Mutations of a minibinder against a DUF4286 protein

Target, a DUF4286 domain-containing protein from Flavobacteriales: MFIHNITTNVDESVVNDWLDWMHQTQIPAIMETGKFLSVKLCEVLVKEDLGGVTFAVQLTAETKEKLSSYLTDHSYKFKEAEMKLFNGKFGTFTTELKVISEYNH

Starting minibinder, 72 residues: SIERLPVTLKDARGEDVPITFEYEKDGPAAPVVRKMYDAFLKARAAQDRGEPVDLDAIPVLPANLKALFLPR

Computed backbone of the complex, before any changes:
Amino acid sequence: MFIHNITTNVDESVVNDWLDWMHQTQIPAIMETGKFLSVKLCEVLVKEDLGGVTFAVQLTAETKEKLSSYLTDHSYKFKEAEMKLFNGKFGTFTTELKVISEYNH
Amino acid sequence: SIERLPVTLKDARGEDVPITFEYEKDGPAAPVVRKMYDAFLKARAAQDRGEPVDLDAIPVLPANLKALFLPR
């Protein structure tokens, strides 16, 4: 399994609007691509106030091919949609992860 | 304008972890994102000197990203 992690710092002025939009529009549309098994939207717990609120959106794909297909064919429109609504009021960094193991109790 | 700022860290196994920051240069989020990027650059410089990464100096890592840099 592979994780596309998108860490987003959101300006305080738009956090509630961004969360509502993520829940109501963006995450559902990402899932409709059929490329991901699941999405986690998390707030990142930080020791130091940097400004804004930091979230992690973690998209879990079954295969590297599904993740690569998303990045090539779909991700640009989701980036454009976010910029259209919130441009200047957020910044992102992205990381690709391969799941090596998972342990449950 | 959109800035893209790359940085590559090494995980605990020595494998590359490429990271790209994207933000609007003149927006209100830009100072915060630049502080994050500077923290990642400092972590890379420590790795280049053969020093351990100070995870507390990288303030916005989700827990599963922090795990990449912890000994197994």

The site lay along the target's strands, centred on F93. The binder's second strand paired with target T92 and T94, and its first helix ran past target G88–G91, N9 and L50. A later loop and second helix reached target T54, Q58 and L97. All structures and effects on binding here were computed, not measured, and are at best reasonable guesses. Mutations refer to the binder, and the parent sequence is the best design up to that point.

1. The binder with I19F was a stronger predicted hit than the starting sequence. In the second strand, I19 had touched only target F93, whereas F19 reached T95 as well. Binder P18 gained a backbone hydrogen bond to target T95 and binder M36 met F93, although binder L68 lost target L97. The broad aromatic ring probably covered this strand surface better. The mutant became the parent sequence.

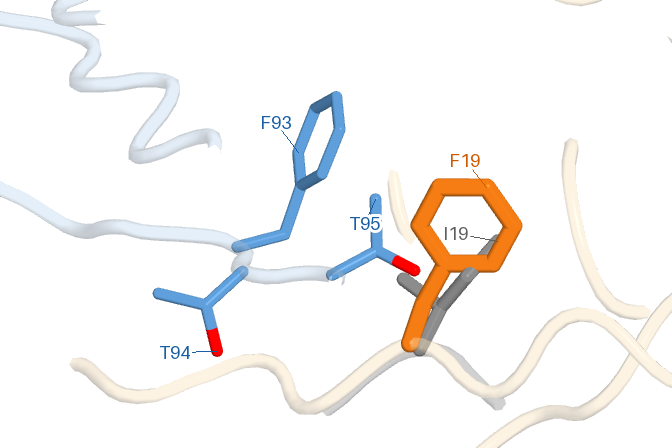
I19F beside target F93, T94 and T95, with the old side chain gray, the new one orange and target residues blue. Only one of the repeated predictions is pictured each time, with dashes for its possible hydrogen bonds; the text counts only contacts that most of the models share.

2. Against the target, the V32T mutant was predicted to perform on par with the parent sequence. This first-helix position still lay against target L50 and G51, and the new hydroxyl hydrogen-bonded to the L50 backbone, but contact with target N9 was lost. Gain and loss may have cancelled. The parent was retained.

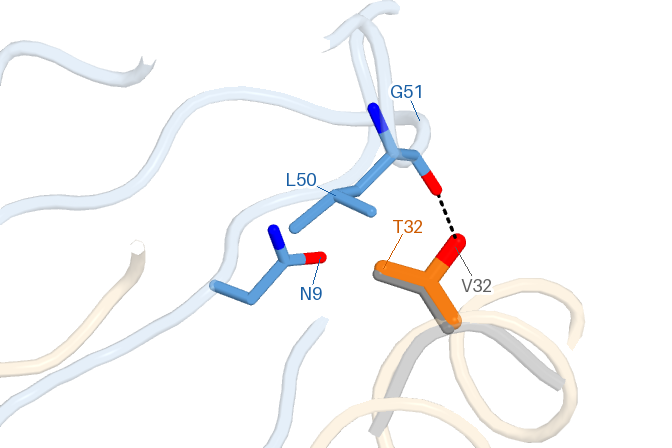
V32T with target N9, L50 and G51.

3. With F19I/R44K in place, the binder underperformed the parent sequence in the prediction. Restoring isoleucine removed the side-chain contact with target T95 and the backbone bond from binder P18. Neither arginine nor lysine at binder position 44 touched the target steadily, so losing the ring was the likelier cause. Both mutations were dropped.

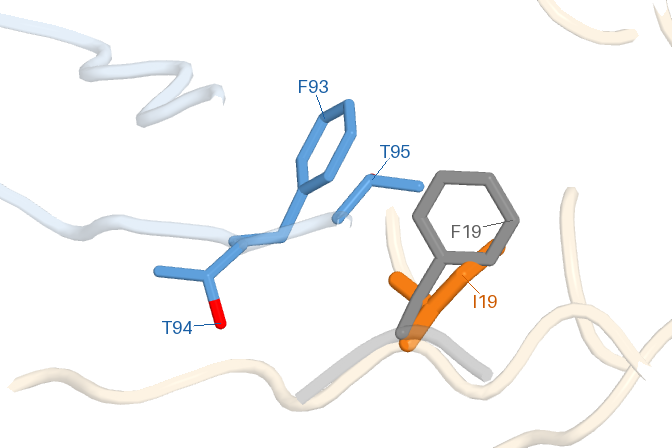
F19I with target F93, T94 and T95.

4. Carrying A29S/P62I, the binder formed a stronger predicted interaction than the parent sequence. At the start of the first helix, S29 kept alanine's backbone bond to target G88 and added hydrogen bonds to the backbone of K89 and F90, a job suited to a small hydroxyl. In the loop, I62 kept proline's contact with target A56 and added C42. Either mutation could have supplied the gain, and both were carried forward.

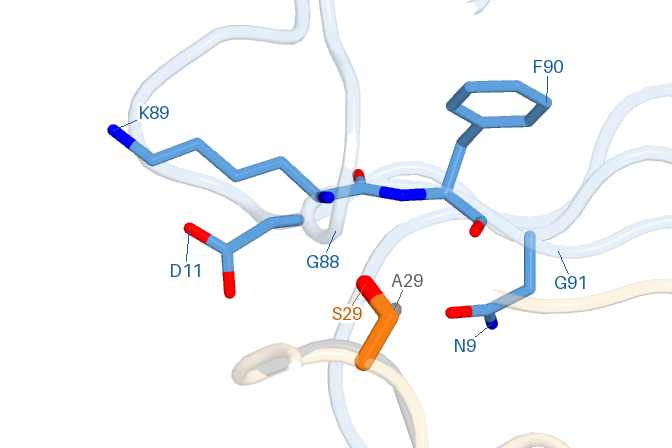
A29S with target N9, D11 and G88–G91.

5. The binder bearing P59Y was predicted to fall far short of the parent sequence. The loop proline had rested on target V46, while tyrosine only grazed V44. Binder M36 and V60 also lost target F93, and binder I62 lost C42. Replacing a compact, rigid residue with a large ring probably unsettled the loop. Proline stayed.

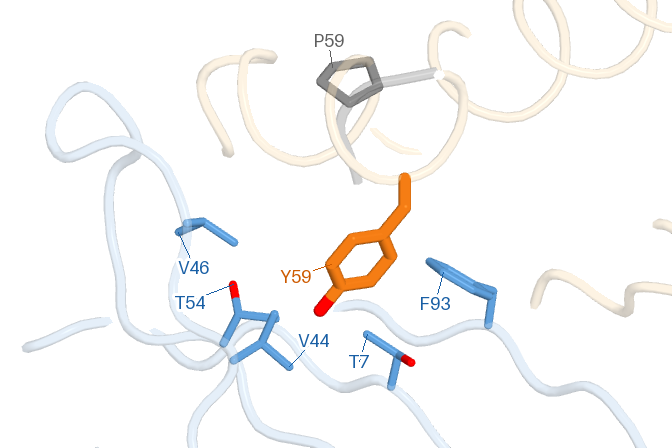
P59Y with target V44, V46 and F93, the old binder laid onto the new pose.

6. The binder with S29Y was a much weaker predicted hit than the parent sequence. Tyrosine hydrogen-bonded to target N9 and the D11 backbone, but gave up the bonds to the G88–F90 backbone. Binder P28, V32 and M36 lost target K89, G51 and F93, respectively. The ring seemed too large to let the helix sit closely, and serine was kept.

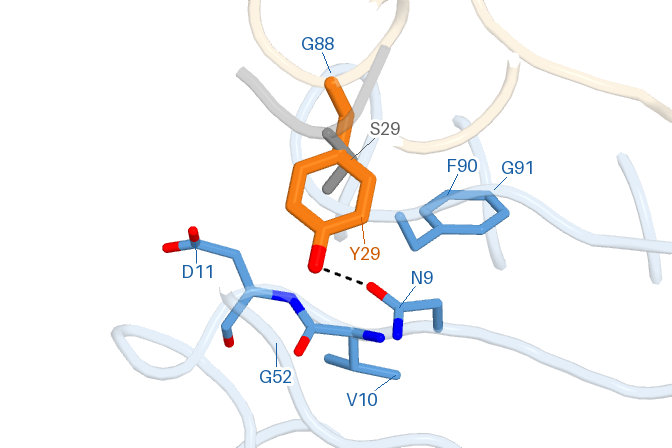
S29Y with target N9, D11, G88 and F90.

7. Against the target, the I2K/F21M/L68I mutant performed far worse than the parent sequence in the model. In the first strand, K2 kept little of isoleucine's contact with target M83. In the second, M21 still met target F93, but without an aromatic face. Position 68 was marginal to target L97 either way. Binder L61 also lost F93. Poorer hydrophobic packing was a plausible but unisolated cause, and the parent stood.

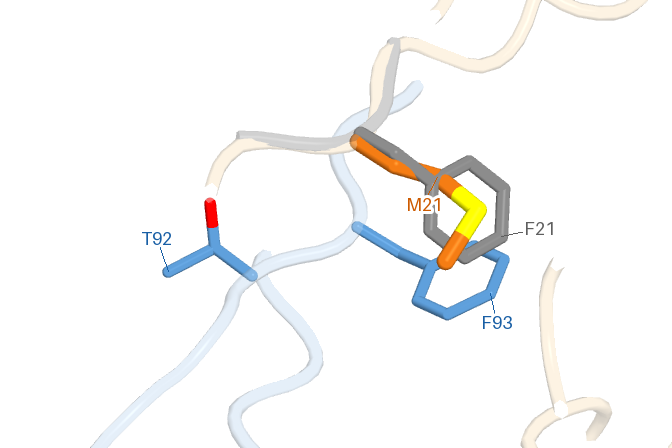
F21M with target T92 and F93.

8. With F21Y/E22R/N64Y in place, the binder was predicted to underperform the parent sequence by a wide margin. It had no reliable bound position, so new contacts could not be read. In the parent, F21 lay on target F93, E22 formed a salt bridge with target K79, and N64 hydrogen-bonded to target Q58. Arginine would put a positive charge near K79, though any of the three could have mattered. None was kept.

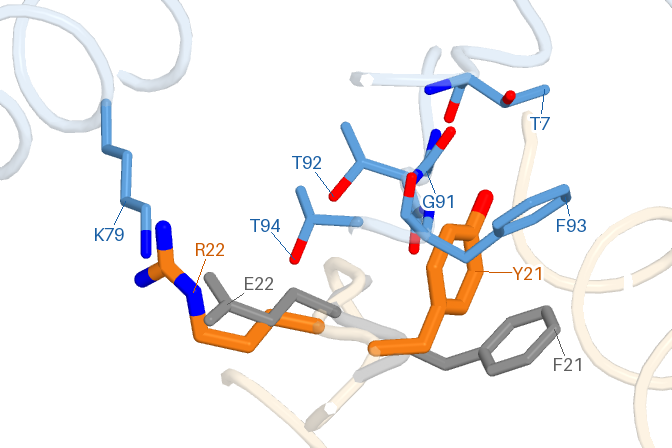
E22R and F21Y with target K79, T92 and F93, the mutant laid onto the earlier design's pose.

9. Carrying L65I, the binder formed a predicted interaction that matched that of the parent sequence. This second-helix residue kept its contacts with target T95 and L97 and added N5. The patch appeared to accept either aliphatic isomer, and leucine was retained.

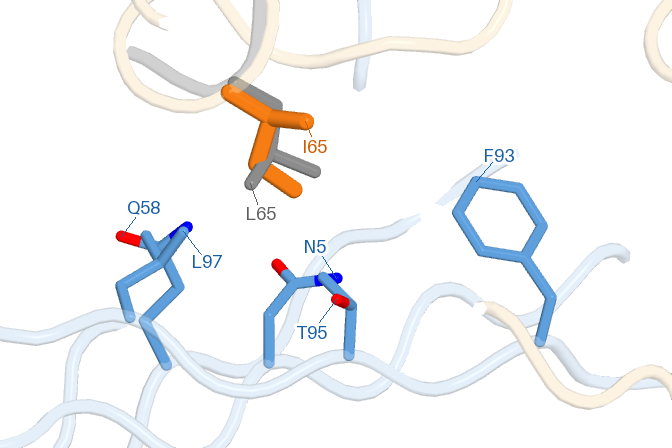
L65I with target N5, T95 and L97.

10. The binder bearing D56W fared far worse than the parent sequence in the prediction. The loop aspartate had formed a salt bridge with target K47, whereas tryptophan found no lasting partner. Binder M36 and L61 also lost target F93, and binder I62 lost C42. The damage thus spread beyond one charge pair, perhaps because the bulky ring disturbed the loop. The mutation was discarded.

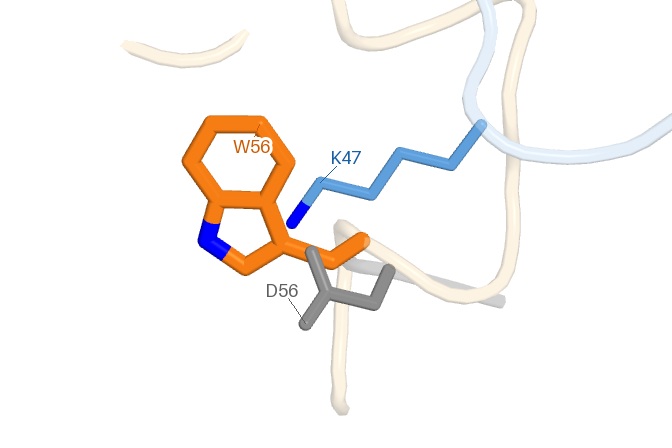
D56W with target K47.

11. The binder with E24M/S29V/L65F was a far weaker predicted hit than the parent sequence. M24, in the second strand, touched target N87 and G88 as glutamate had. V29 sat against target D11, K89 and F90 but made none of serine's hydrogen bonds. F65 added target N5 and F93, while binder M36 and L61 lost F93. The missing bonds at position 29 were a likely contributor, though not tested alone. The parent was unchanged.

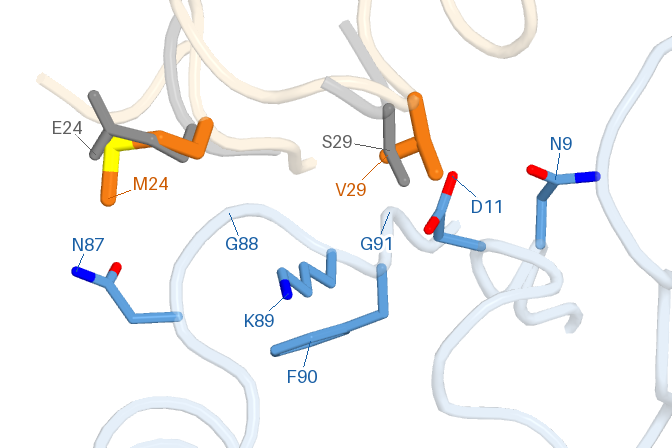
S29V and E24M with target D11 and N87–F90.

12. Against the target, the S29Q/V32T/D56H mutant was predicted to perform worse than the parent sequence. Q29 kept the backbone bond to target G88 but traded those to K89 and F90 for one to N9. T32 again bonded to the target L50 backbone. H56 gave up the salt bridge to target K47 and only brushed E48, and binder N64 lost its bond to target Q58. Since V32T alone had been neutral, suspicion fell on the other two. The set was dropped.

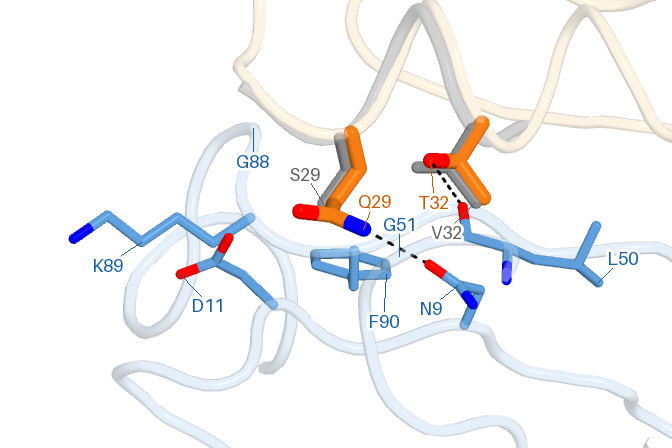
S29Q and V32T with target N9, L50, K89 and F90.

13. With V32T/A39M/I62P in place, the binder outperformed the parent sequence in the model. T32 bonded to the backbone of target L50, and M39, further along the first helix, reached that leucine where alanine had made no steady contact. The restored P62 touched target V44, A56 and F93 instead of C42 and A56. Binder D56 lost its salt bridge to target K47, which therefore seemed dispensable. Better cover of L50 and F93 may have explained the gain, though no single mutation could be credited. This mutant became the parent sequence.

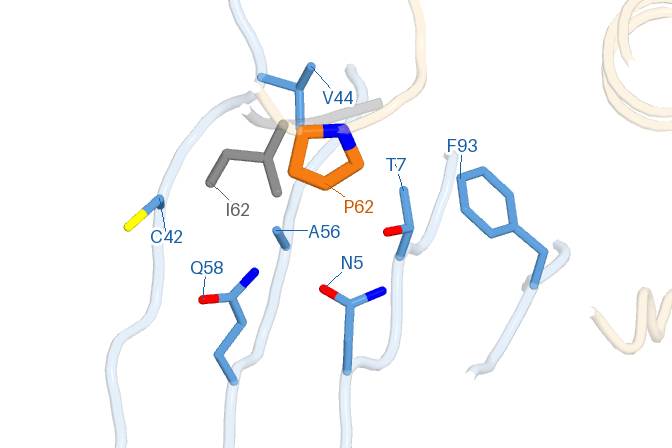
I62P with target C42, V44, A56 and F93.

14. Carrying F21E/S29I, the binder formed a much weaker predicted interaction than the parent sequence. E21 still touched target F93, but set a carboxylate against a hydrophobic ring. I29 kept the backbone bond to target G88 and lost those to K89 and F90. Binder L61 and P62 both lost F93. Either mutation could have been costly, and neither was kept.

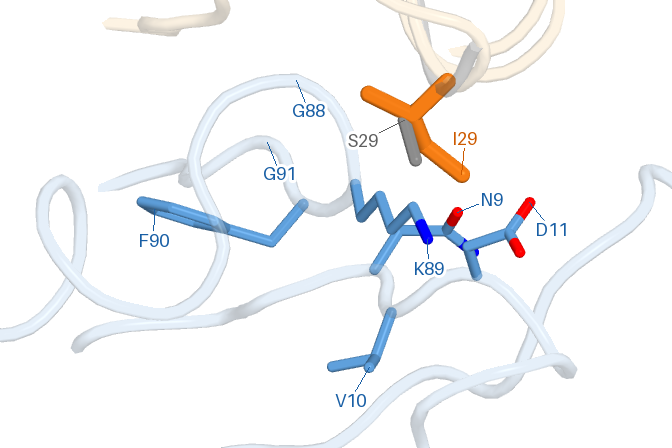
S29I with target D11 and G88–F90.

15. The binder bearing T20V/E22K/L65F was predicted to trail the parent sequence by far. Strand pairing with target T94 and T92 survived at positions 20 and 22, but K22 replaced the salt bridge to target K79 with two neighbouring positive charges. F65 added target T95 to its contacts with N5 and L97. Repulsion was the most evident explanation, although the other mutations may have contributed. The parent was retained.

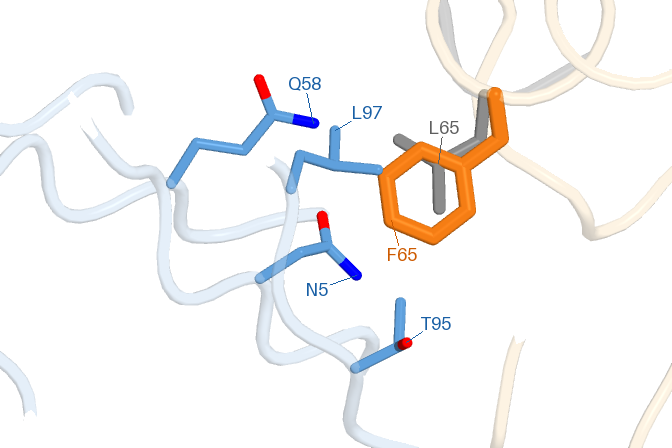
L65F with target N5, T95 and L97.

16. The binder with F21Y/E22R was a far weaker predicted hit than the parent sequence. Y21 stayed on target F93 and R22 kept its backbone bond to target T92, but R22 and binder R4 both lay near the like-charged target K79. Binder V60 and P62 lost F93. This fitted the repulsion inferred for E22K, without clearing the tyrosine. Both were dropped.

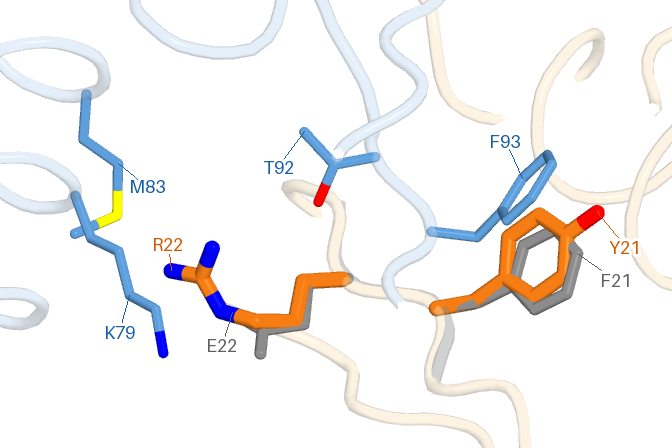
E22R and F21Y with target K79, T92 and F93.

17. Against the target, the F40I mutant performed worse than the parent sequence in the prediction. F40 had reached target F93 from the first helix, and the shorter isoleucine made no steady contact. Binder V60 also lost F93, and binder P18 and F19 lost target T95. The ring probably supported its neighbours as well as making its own contact, and it was kept.

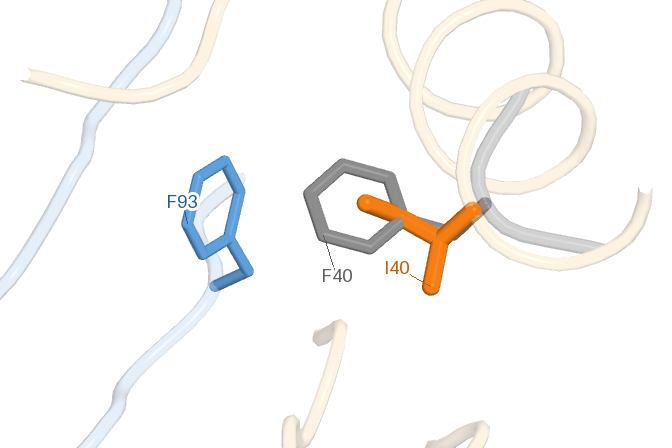
F40I with target F93.

18. With F19L/E22Q/M36Q in place, the binder was predicted to underperform the parent sequence. L19 held target F93 but not T95. Q22 kept the strand pairing without the salt bridge to target K79. In the first helix, polar Q36 left target F93 and only skimmed N9 and T54, while binder T32 and M39 lost target L50. The cost could not be divided among these losses, and the parent stood.

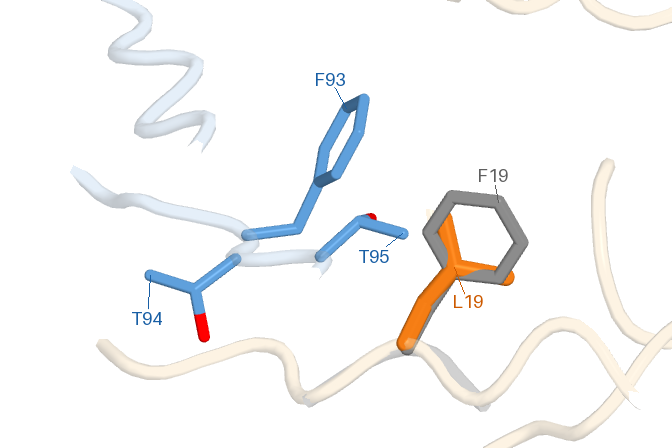
F19L with target F93, T94 and T95.

19. Carrying F19K/L61V/P62K, the binder formed a far weaker predicted interaction than the parent sequence. The model could not place it with confidence, leaving its contacts unknown. All three original residues had touched target F93, so putting two lysines into that hydrophobic cluster was a plausible cause. The mutant was discarded.

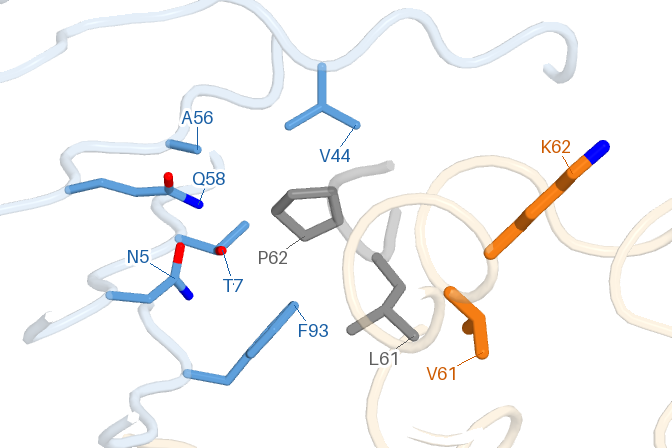
P62K and L61V with target V44, A56 and F93, the mutant laid onto the earlier design's pose.

The best design was mutant 13, which differed from the start by I19F/A29S/V32T/A39M. It was predicted to bind far better than the starting sequence, with a confidently modelled interface.

Final sequence: SIERLPVTLKDARGEDVPFTFEYEKDGPSAPTVRKMYDMFLKARAAQDRGEPVDLDAIPVLPANLKALFLPR

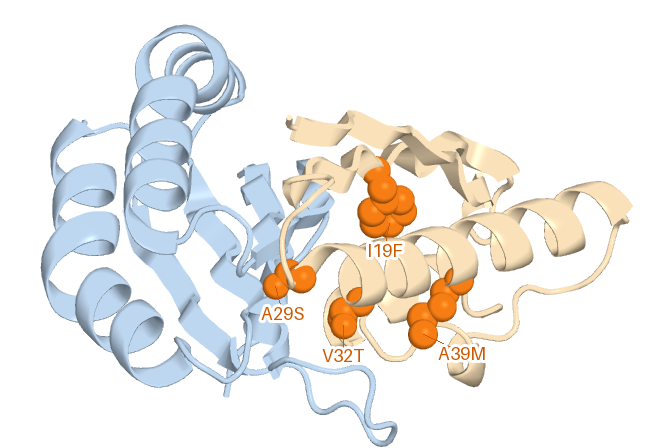
The final complex, with the target pale blue, the binder pale orange and side chains that differ from the start as orange spheres.

The predictions favored a hydrophobic cluster around target F93, built from binder F19, F21, M36, F40, V60, L61 and P62. Single mutations supported phenylalanine over isoleucine at 19 and 40. Beside this cluster, the favored design paired its strand with target T92–T95 and set an acidic E22 against target K79. It used a small hydroxyl at 29 for the backbone of target K89 and F90, and covered target L50 with T32 and M39. Binder position 59 suited a compact proline, while 32 tolerated valine or threonine and 65 leucine or isoleucine.

The predictions disfavored bulky aromatics at binder positions 29, 56 and 59. On the less certain evidence of combined mutations, they also argued against other larger residues at 29, positive charge at 22, and charged or polar side chains in the cluster around target F93.